Side-chain swaps in a nanobody designed against an archaeal response regulator

The target was a two-component system response regulator from a Thermoplasmatota archaeon.

Target sequence: MKKIIAVDDELDLLFTIKKVIEYSNDDYKVTTIDSGKKLFQQLKKETPDLILLDIMMPVENGWEIHKKIKSTPEWSRIPIIFISSVVDDTSKRTAREMGDDYLEKPFTFDDLNTKIKNVLNKIK

Starting nanobody, numbered sequentially along the chain: EVQLVESGGGLVQAGGSLRLSCAASGSISSISSAGWYRQAPGKQRVVVASIISYGATFYSNSVKGRFTISRDNAKNTVYLQMNSLKPEDTAVYYCWLYTSSQEDYWGQGTQVTVSS

Co-folded model of the target and the binder:
Amino acid sequence: MKKIIAVDDELDLLFTIKKVIEYSNDDYKVTTIDSGKKLFQQLKKETPDLILLDIMMPVENGWEIHKKIKSTPEWSRIPIIFISSVVDDTSKRTAREMGDDYLEKPFTFDDLNTKIKNVLNKIK
Amino acid sequence: EVQLVESGGGLVQAGGSLRLSCAASGSISSISSAGWYRQAPGKQRVVVASIISYGATFYSNSVKGRFTISRDNAKNTVYLQMNSLKPEDTAVYYCWLYTSSQEDYWGQGTQVTVSS
């Protein structure tokens, strides 16, 4: 069972993402979370195999959340795929320089599943 | 009791079009997410289209440009316009509705068969 957390303040998008991912592979389980606060509560309980992290969120954006995760030793190795509707070369470079990946909205379901599979195949 | 009723399936020649409908009977909360997945015999389920509350749409590569998802919130109905149909689109098509109250509804499926 591969455990994936999807973090986005758009609940309707989270449900679509969960459906697409879990339908693509019966071994994938997606937990949907709509805030940084709830994410950190979940991380204290259990470490996922992957985090899908929206950048543009209220209160605490995805870059702030990413910084907290990477600065915490027990969480710093969790792979992260950023998701954003705003795409420029600087944002893509920033994600790659942090050792993580980036998915631009709007994305196709195939692109989403391909990025997830690539990350999860690199970990057992 | 809320029921989802799918309609609009059938037999069509390659290159043809079909319009699927998925309607909720009874009272539901506003639709947060809706969509369609399909399953052909011996194949995995594939989500082909989704629409979310503010109107953004998402598609699989296999249908992008040919299929269009839309909805009518007043009727609690979701549509899938399928154009330029191919034999590989042959499958049972299922809809889902996810509401602002976190209720998940799904239909029984409608068969689409595309002959060469």

All structures and binding outcomes were computational predictions, and none was measured.

The first variant carried Y59N in CDR2, where Tyr59 formed a backbone-to-backbone hydrogen bond with target Phe109. Per the model, the swap probably impaired recognition of the target, and the starting design remained the parent sequence. The variant could not be placed reliably. Asparagine has the same backbone atoms, so the tyrosine ring may have helped hold that backbone in position.

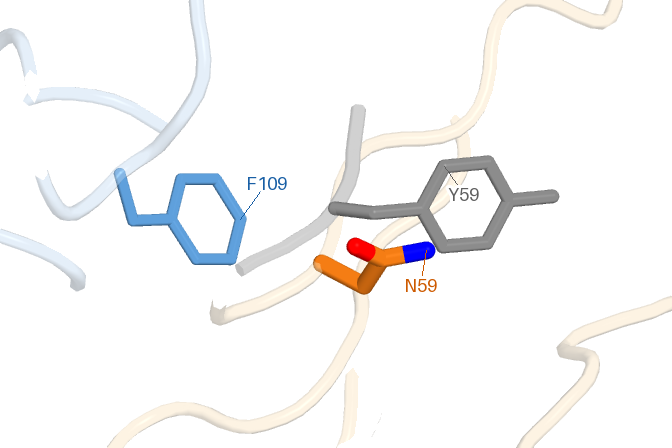
Y59N beside target Phe109, with the old side chain in gray, the new one in orange and the target in blue. Each close-up shows one of several predicted models, with close polar atoms joined by dashes; the text counts only contacts that most of the models share.

The next variant was Y59L/D104R. Tyr59 supplied the same backbone bond, while Asp104 in CDR3 lay against target Phe15 and formed a salt bridge with target Lys19. Predicted binding worsened. No dependable pose emerged; losing the tyrosine and bringing a positive charge near Lys19 were both plausible causes.

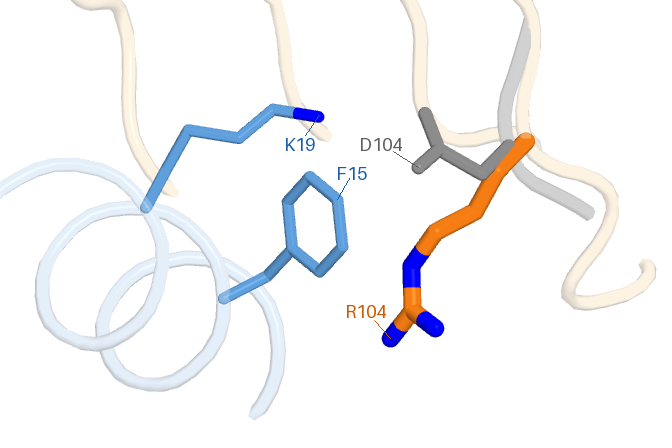
D104R near target Phe15 and Lys19, with the variant laid onto the parent's pose.

D104E lengthened the same acidic side chain, which touched target Phe15 and Lys19, by a methylene group. Against the parent sequence, modelled binding was stronger, and the swap was carried forward. Glu104 stayed against Phe15 but lacked the salt bridge. Elsewhere, binder Tyr98 gained contact with target Asp12, and binder Ser33 lost its hydrogen bond to target Thr16. These changes did not readily explain the gain.

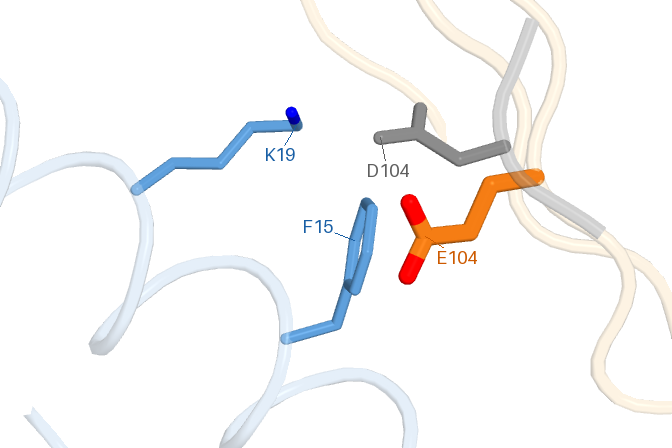
D104E with target Phe15 and Lys19.

S53D altered a CDR2 serine that hydrogen-bonded to target Asp12 through both backbone and side chain. The model indicated that recognition was probably impaired. Asp53 kept the backbone bond but set its carboxylate close to that of Asp12, suggesting that repulsion had replaced a favorable interaction.

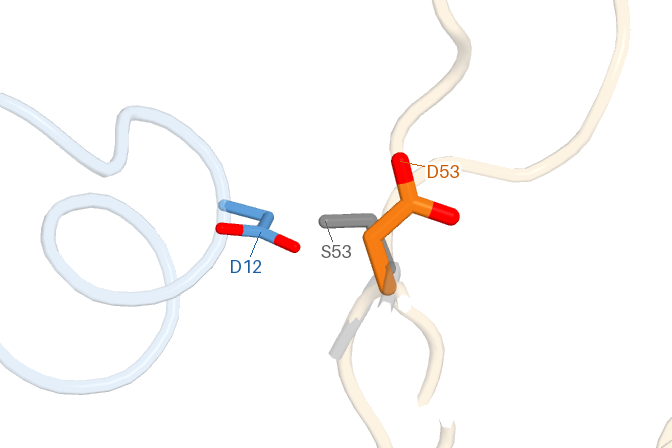
S53D with target Asp12.

I52D/Q102E replaced Ile52 in CDR2, which rested on target Asp12, and Gln102 in CDR3, which only grazed target Leu11. Computed binding worsened sharply. The complex had no reliable arrangement. An acid in place of a hydrophobic residue beside Asp12 was the likelier cause, although the swaps were not tested separately.

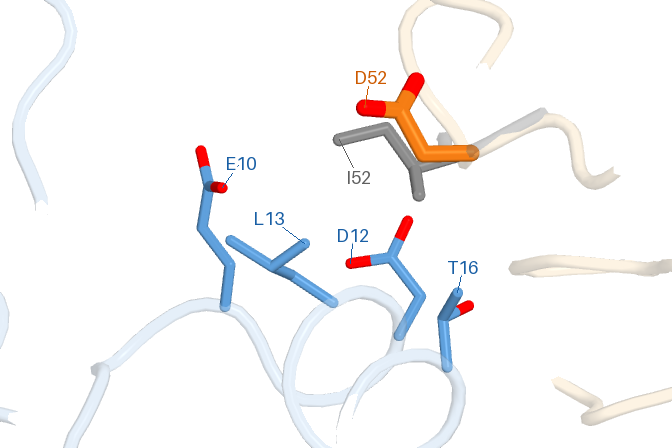
I52D among target Glu10, Asp12, Leu13 and Thr16.

F58Y/Y98R changed two aromatic residues. Phe58 in CDR2 lay across target Leu13, Pro106, Phe107 and Phe109, and Tyr98 in CDR3 touched target Asp12 and Phe15. Relative to the parent sequence, predicted binding was far stronger, and both swaps were retained alongside D104E. Tyr58 covered the same hydrophobic patch, while Arg98 stayed against Phe15 and formed a salt bridge with Asp12. Binder Ser33 gained a hydrogen bond to Asp12 as binder Ser53 lost its bonds there, and binder Trp106 reached Phe15. Arginine plausibly suited this site because its long stem can rest on a ring while its charged tip meets a polar partner, but the gain belonged to the pair.

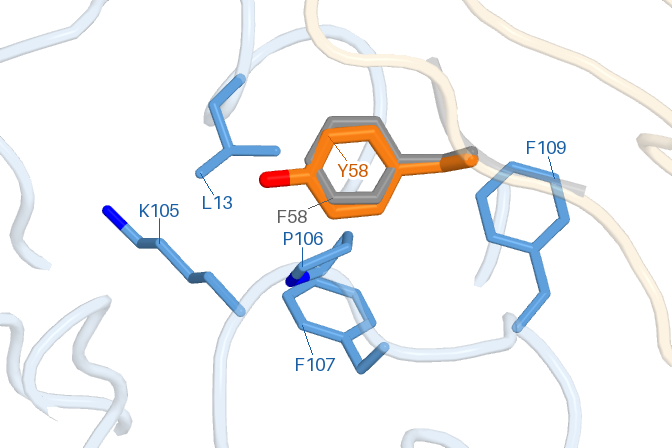
F58Y with target Leu13, Lys105, Pro106, Phe107 and Phe109.

S50L/I52L put two leucines in CDR2. Ser50 had touched and hydrogen-bonded to target Thr16, and Ile52 had contacted target Asp12 and Leu13. According to the model, recognition was probably severely impaired. No trustworthy pose was obtained. Leucine at position 50 could not supply the hydroxyl's hydrogen bond and may have been too bulky beside Thr16, though I52L could also have contributed.

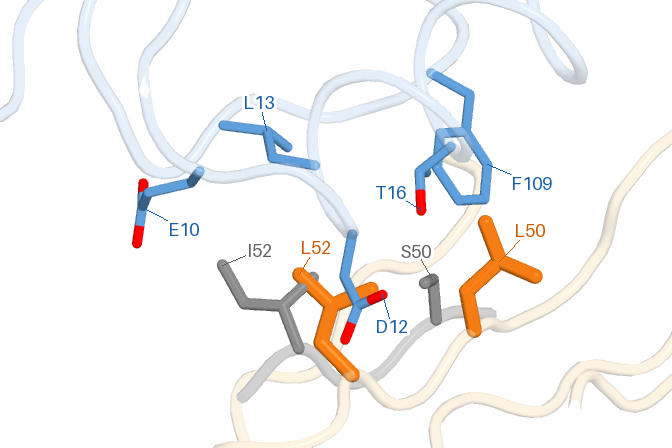
S50L/I52L with target Glu10, Asp12, Leu13, Thr16 and Phe109.

S50T/Y54F added a methyl group to the serine facing target Thr16 and removed the hydroxyl from binder Tyr54, which leaned on target Glu10. Binding was predicted to worsen. Thr50 touched target Thr16 and Phe109 without making the hydrogen bond, and Phe54 had no persistent target contact. Either loss could have accounted for the decline, conservative as both swaps were.

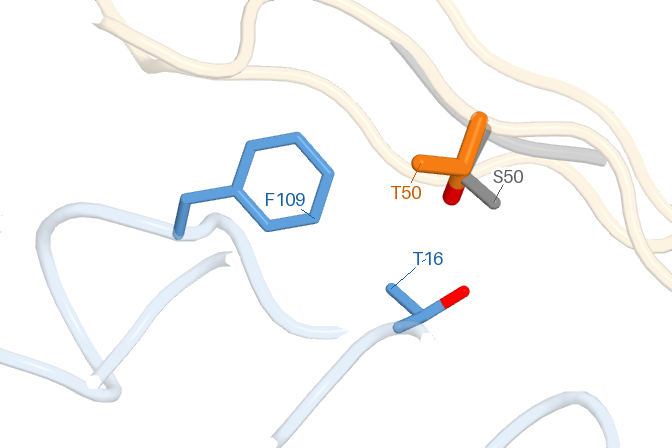
S50T with target Thr16 and Phe109.

S33V/I52L replaced Ser33 in CDR1, which touched and hydrogen-bonded to target Asp12, and Ile52, which lay against target Asp12 and Leu13. Compared with the parent sequence, computed binding was stronger, and this variant became the new parent. Val33 gave up the hydrogen bond but contacted both Asp12 and target Phe15, while Leu52 kept the isoleucine's partners. Binder Ser53 recovered its bonds to Asp12, and binder Trp106 left Phe15. Hydrophobic contact between valine and Phe15 may have helped. The acceptance of Leu52 here also pointed to S50L as the main liability in S50L/I52L.

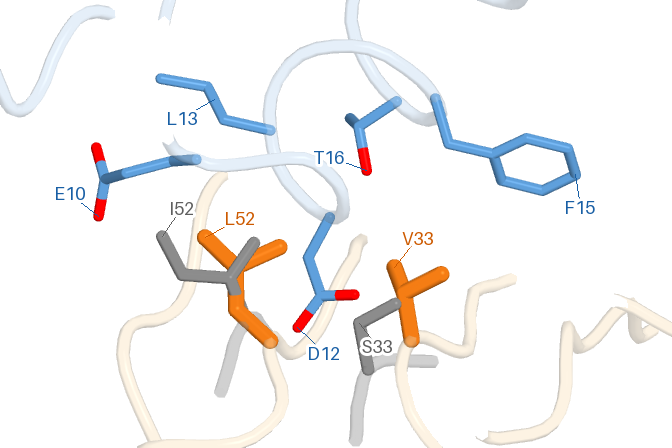
S33V/I52L with target Glu10, Asp12, Leu13, Phe15 and Thr16.

S53G/Q102G removed the side chains of Ser53, again bonded to target Asp12, and Gln102, which had no consistent target partner. Per the model, the swaps probably left recognition intact, and the parent sequence was kept. Gly53 preserved the backbone hydrogen bond, and Gly102 likewise made no lasting contact. The serine hydroxyl therefore appeared dispensable in this background.

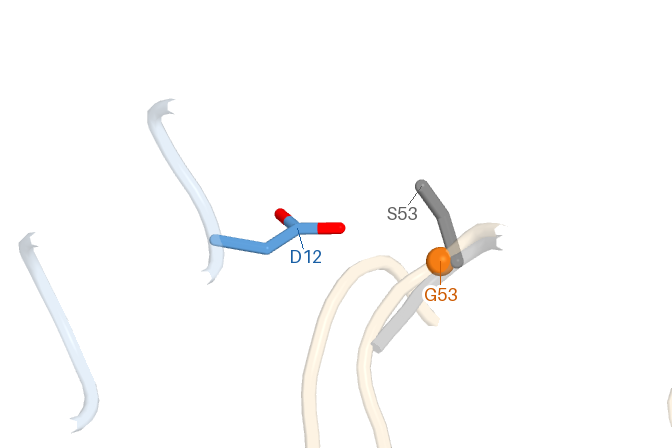
S53G with target Asp12.

S53R placed a long, basic side chain at the same position, where serine bonded to target Asp12. Predicted binding held steady, and the swap was not adopted. Arg53 kept the backbone bond and formed a salt bridge with Asp12. The cost of desolvating and ordering a flexible side chain may have offset the attraction.

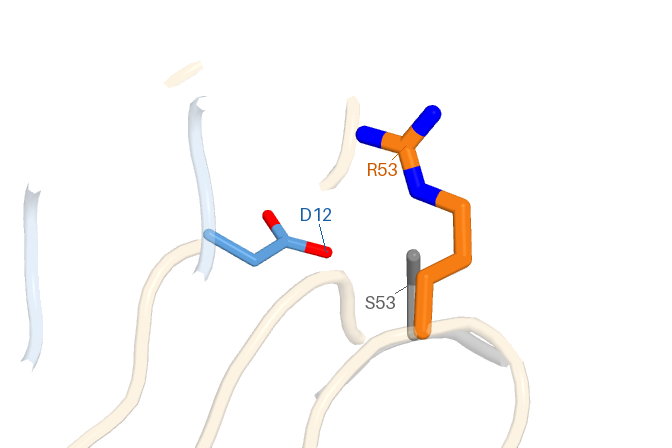
S53R with target Asp12.

V33I/R98M changed two binder residues that touched target Phe15. Val33 also contacted target Asp12, and in this parent Arg98 hydrogen-bonded to the backbone of target Leu11. Against the parent sequence, modelled binding was far weaker. Ile33 kept the valine's contacts, whereas Met98 retained only Phe15. Binder Ser50 no longer sat snugly against target Thr16, although binder Glu104 gained a salt bridge with target Lys19. Loss of arginine's polar tip was a likely cause, but crowding by the larger isoleucine could not be excluded.

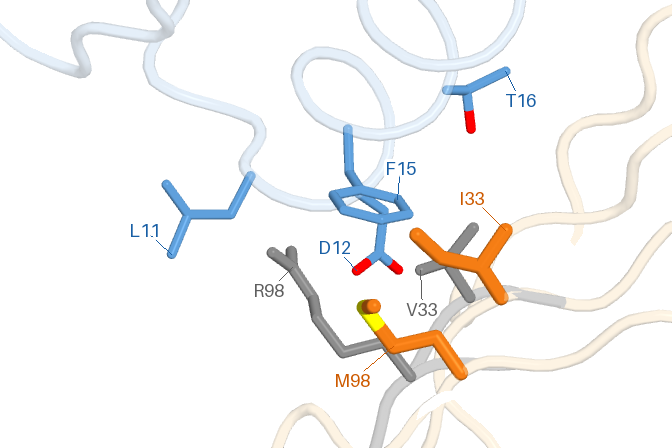
V33I/R98M with target Leu11, Asp12, Phe15 and Thr16.

V33S/S53D replaced Val33, which lay against target Asp12 and Phe15, and Ser53, which hydrogen-bonded to Asp12. The model suggested that the pair impaired recognition. Ser33 touched and bonded to Asp12 but missed Phe15, Asp53 brought a like charge near Asp12 without bonding to it, and binder Arg98 lost its bond to target Leu11. The result was consistent with the repulsion inferred for S53D alone, perhaps compounded by the other losses.

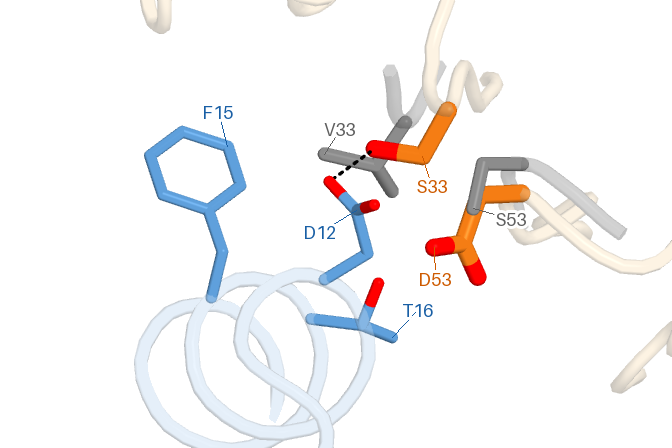
V33S/S53D with target Asp12, Phe15 and Thr16.

L52R/Y58F altered Leu52, which touched target Asp12 and Leu13, and Tyr58, which covered target Leu13, Pro106, Phe107 and Phe109. Computed binding worsened. The nanobody adopted a different pose, with Arg52 salt-bridged to target Asp9 and Phe58 against target Val59. Since Phe58 had been compatible with the original pose, the arginine was the more probable cause of the shift.

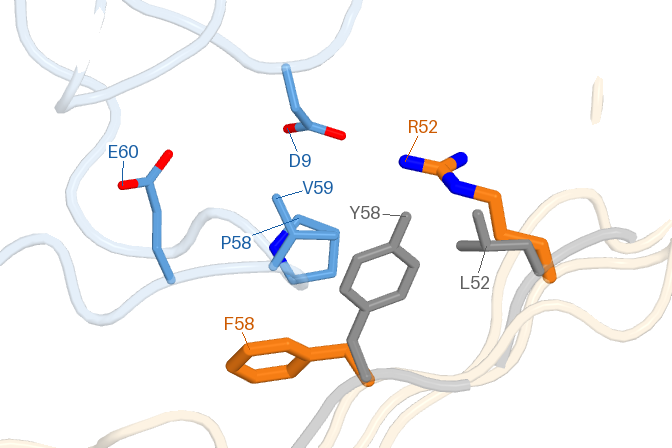
L52R/Y58F with target Asp9, Pro58, Val59 and Glu60, with the parent binder laid onto the variant's pose.

S53N/Y58W enlarged both the serine bonded to target Asp12 and the tyrosine on the patch around target Phe107. Relative to the parent sequence, predicted binding was far weaker. The variant had no well-defined position on the target. Because position 53 had accepted both glycine and arginine, a poor fit of the larger tryptophan ring seemed the likelier explanation.

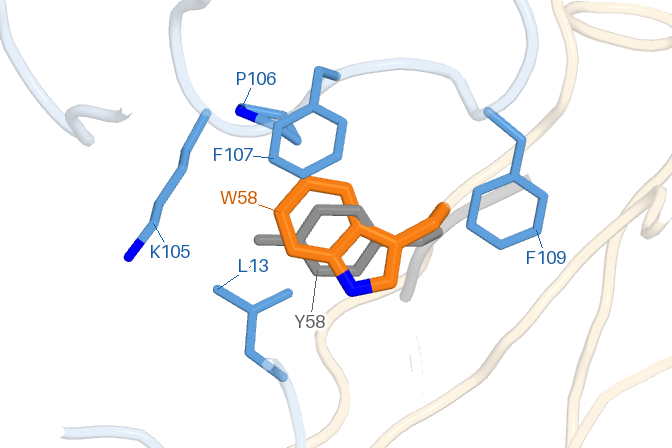
Y58W with target Leu13, Lys105, Pro106, Phe107 and Phe109.

S32N/Y58F replaced Ser32 in CDR1, which hydrogen-bonded to target Asp12, and removed the hydroxyl from Tyr58 on the same hydrophobic patch. Per the model, recognition was probably impaired. Asn32 only brushed Asp12, and Phe58 kept target Leu13, Phe107 and Phe109 but lost Pro106. Phenylalanine had reached Pro106 in an earlier parent, so that contact did not strictly require tyrosine, and the missing serine bond may have mattered as much.

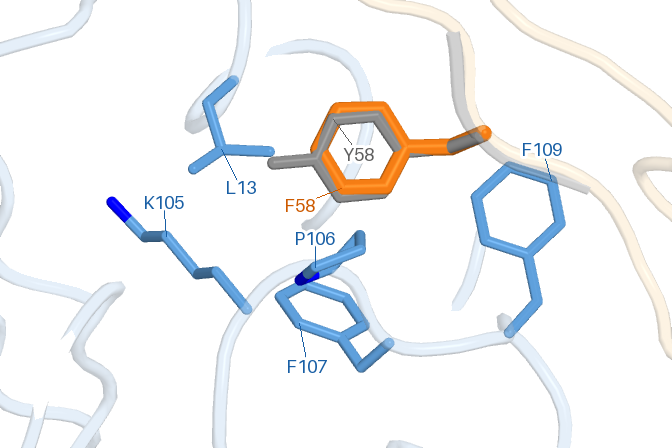
Y58F with target Leu13, Lys105, Pro106, Phe107 and Phe109.

The best design overall carried S33V/I52L/F58Y/Y98R/D104E. Its interface was modelled with confidence, and its predicted binding was far stronger than that of the starting nanobody.

Final sequence: EVQLVESGGGLVQAGGSLRLSCAASGSISSISVAGWYRQAPGKQRVVVASILSYGATYYSNSVKGRFTISRDNAKNTVYLQMNSLKPEDTAVYYCWLRTSSQEEYWGQGTQVTVSS

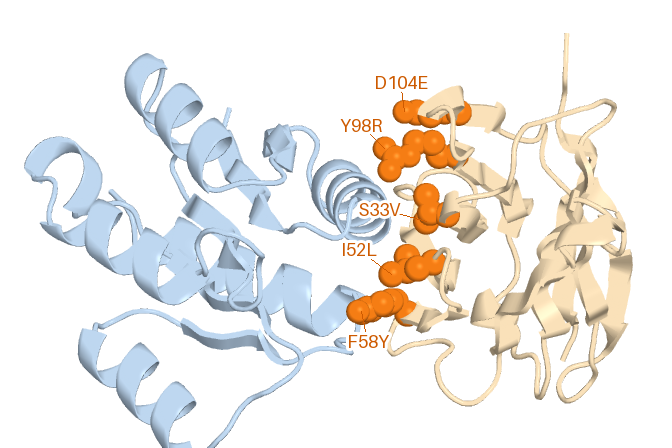
The final complex, with the target in pale blue, the binder in pale orange and side chains that differ from the start as orange spheres.

Taken together, the predictions favored a binder that met the target helix bearing Asp12, Phe15 and Thr16 with hydrogen-bond donors and well-fitted hydrophobic groups. On the binder, this meant small hydroxyl residues at 32 and 50, valine at 33, a branched aliphatic residue at 52, arginine at 98 and glutamate rather than aspartate at 104. Binder Tyr58 suited the neighboring hydrophobic patch, with Tyr59 bonded to the target backbone beside it. Several of these preferences rested on paired swaps. Untested binder positions completed the interface: Trp96 against target Phe15, Thr16 and Lys19; framework Tyr37, Gln44, Arg45 and Val47 around target Tyr23 and Ser24; and Asn61 at target Thr108 and Asp110.

The predictions disfavored acids at binder positions 52 and 53, close to target Asp12, and replacement of binder Tyr59. Variants with larger residues at 50, arginine at 52, tryptophan at 58 or methionine at 98 also fared worse, and an added salt bridge did not by itself ensure stronger predicted binding.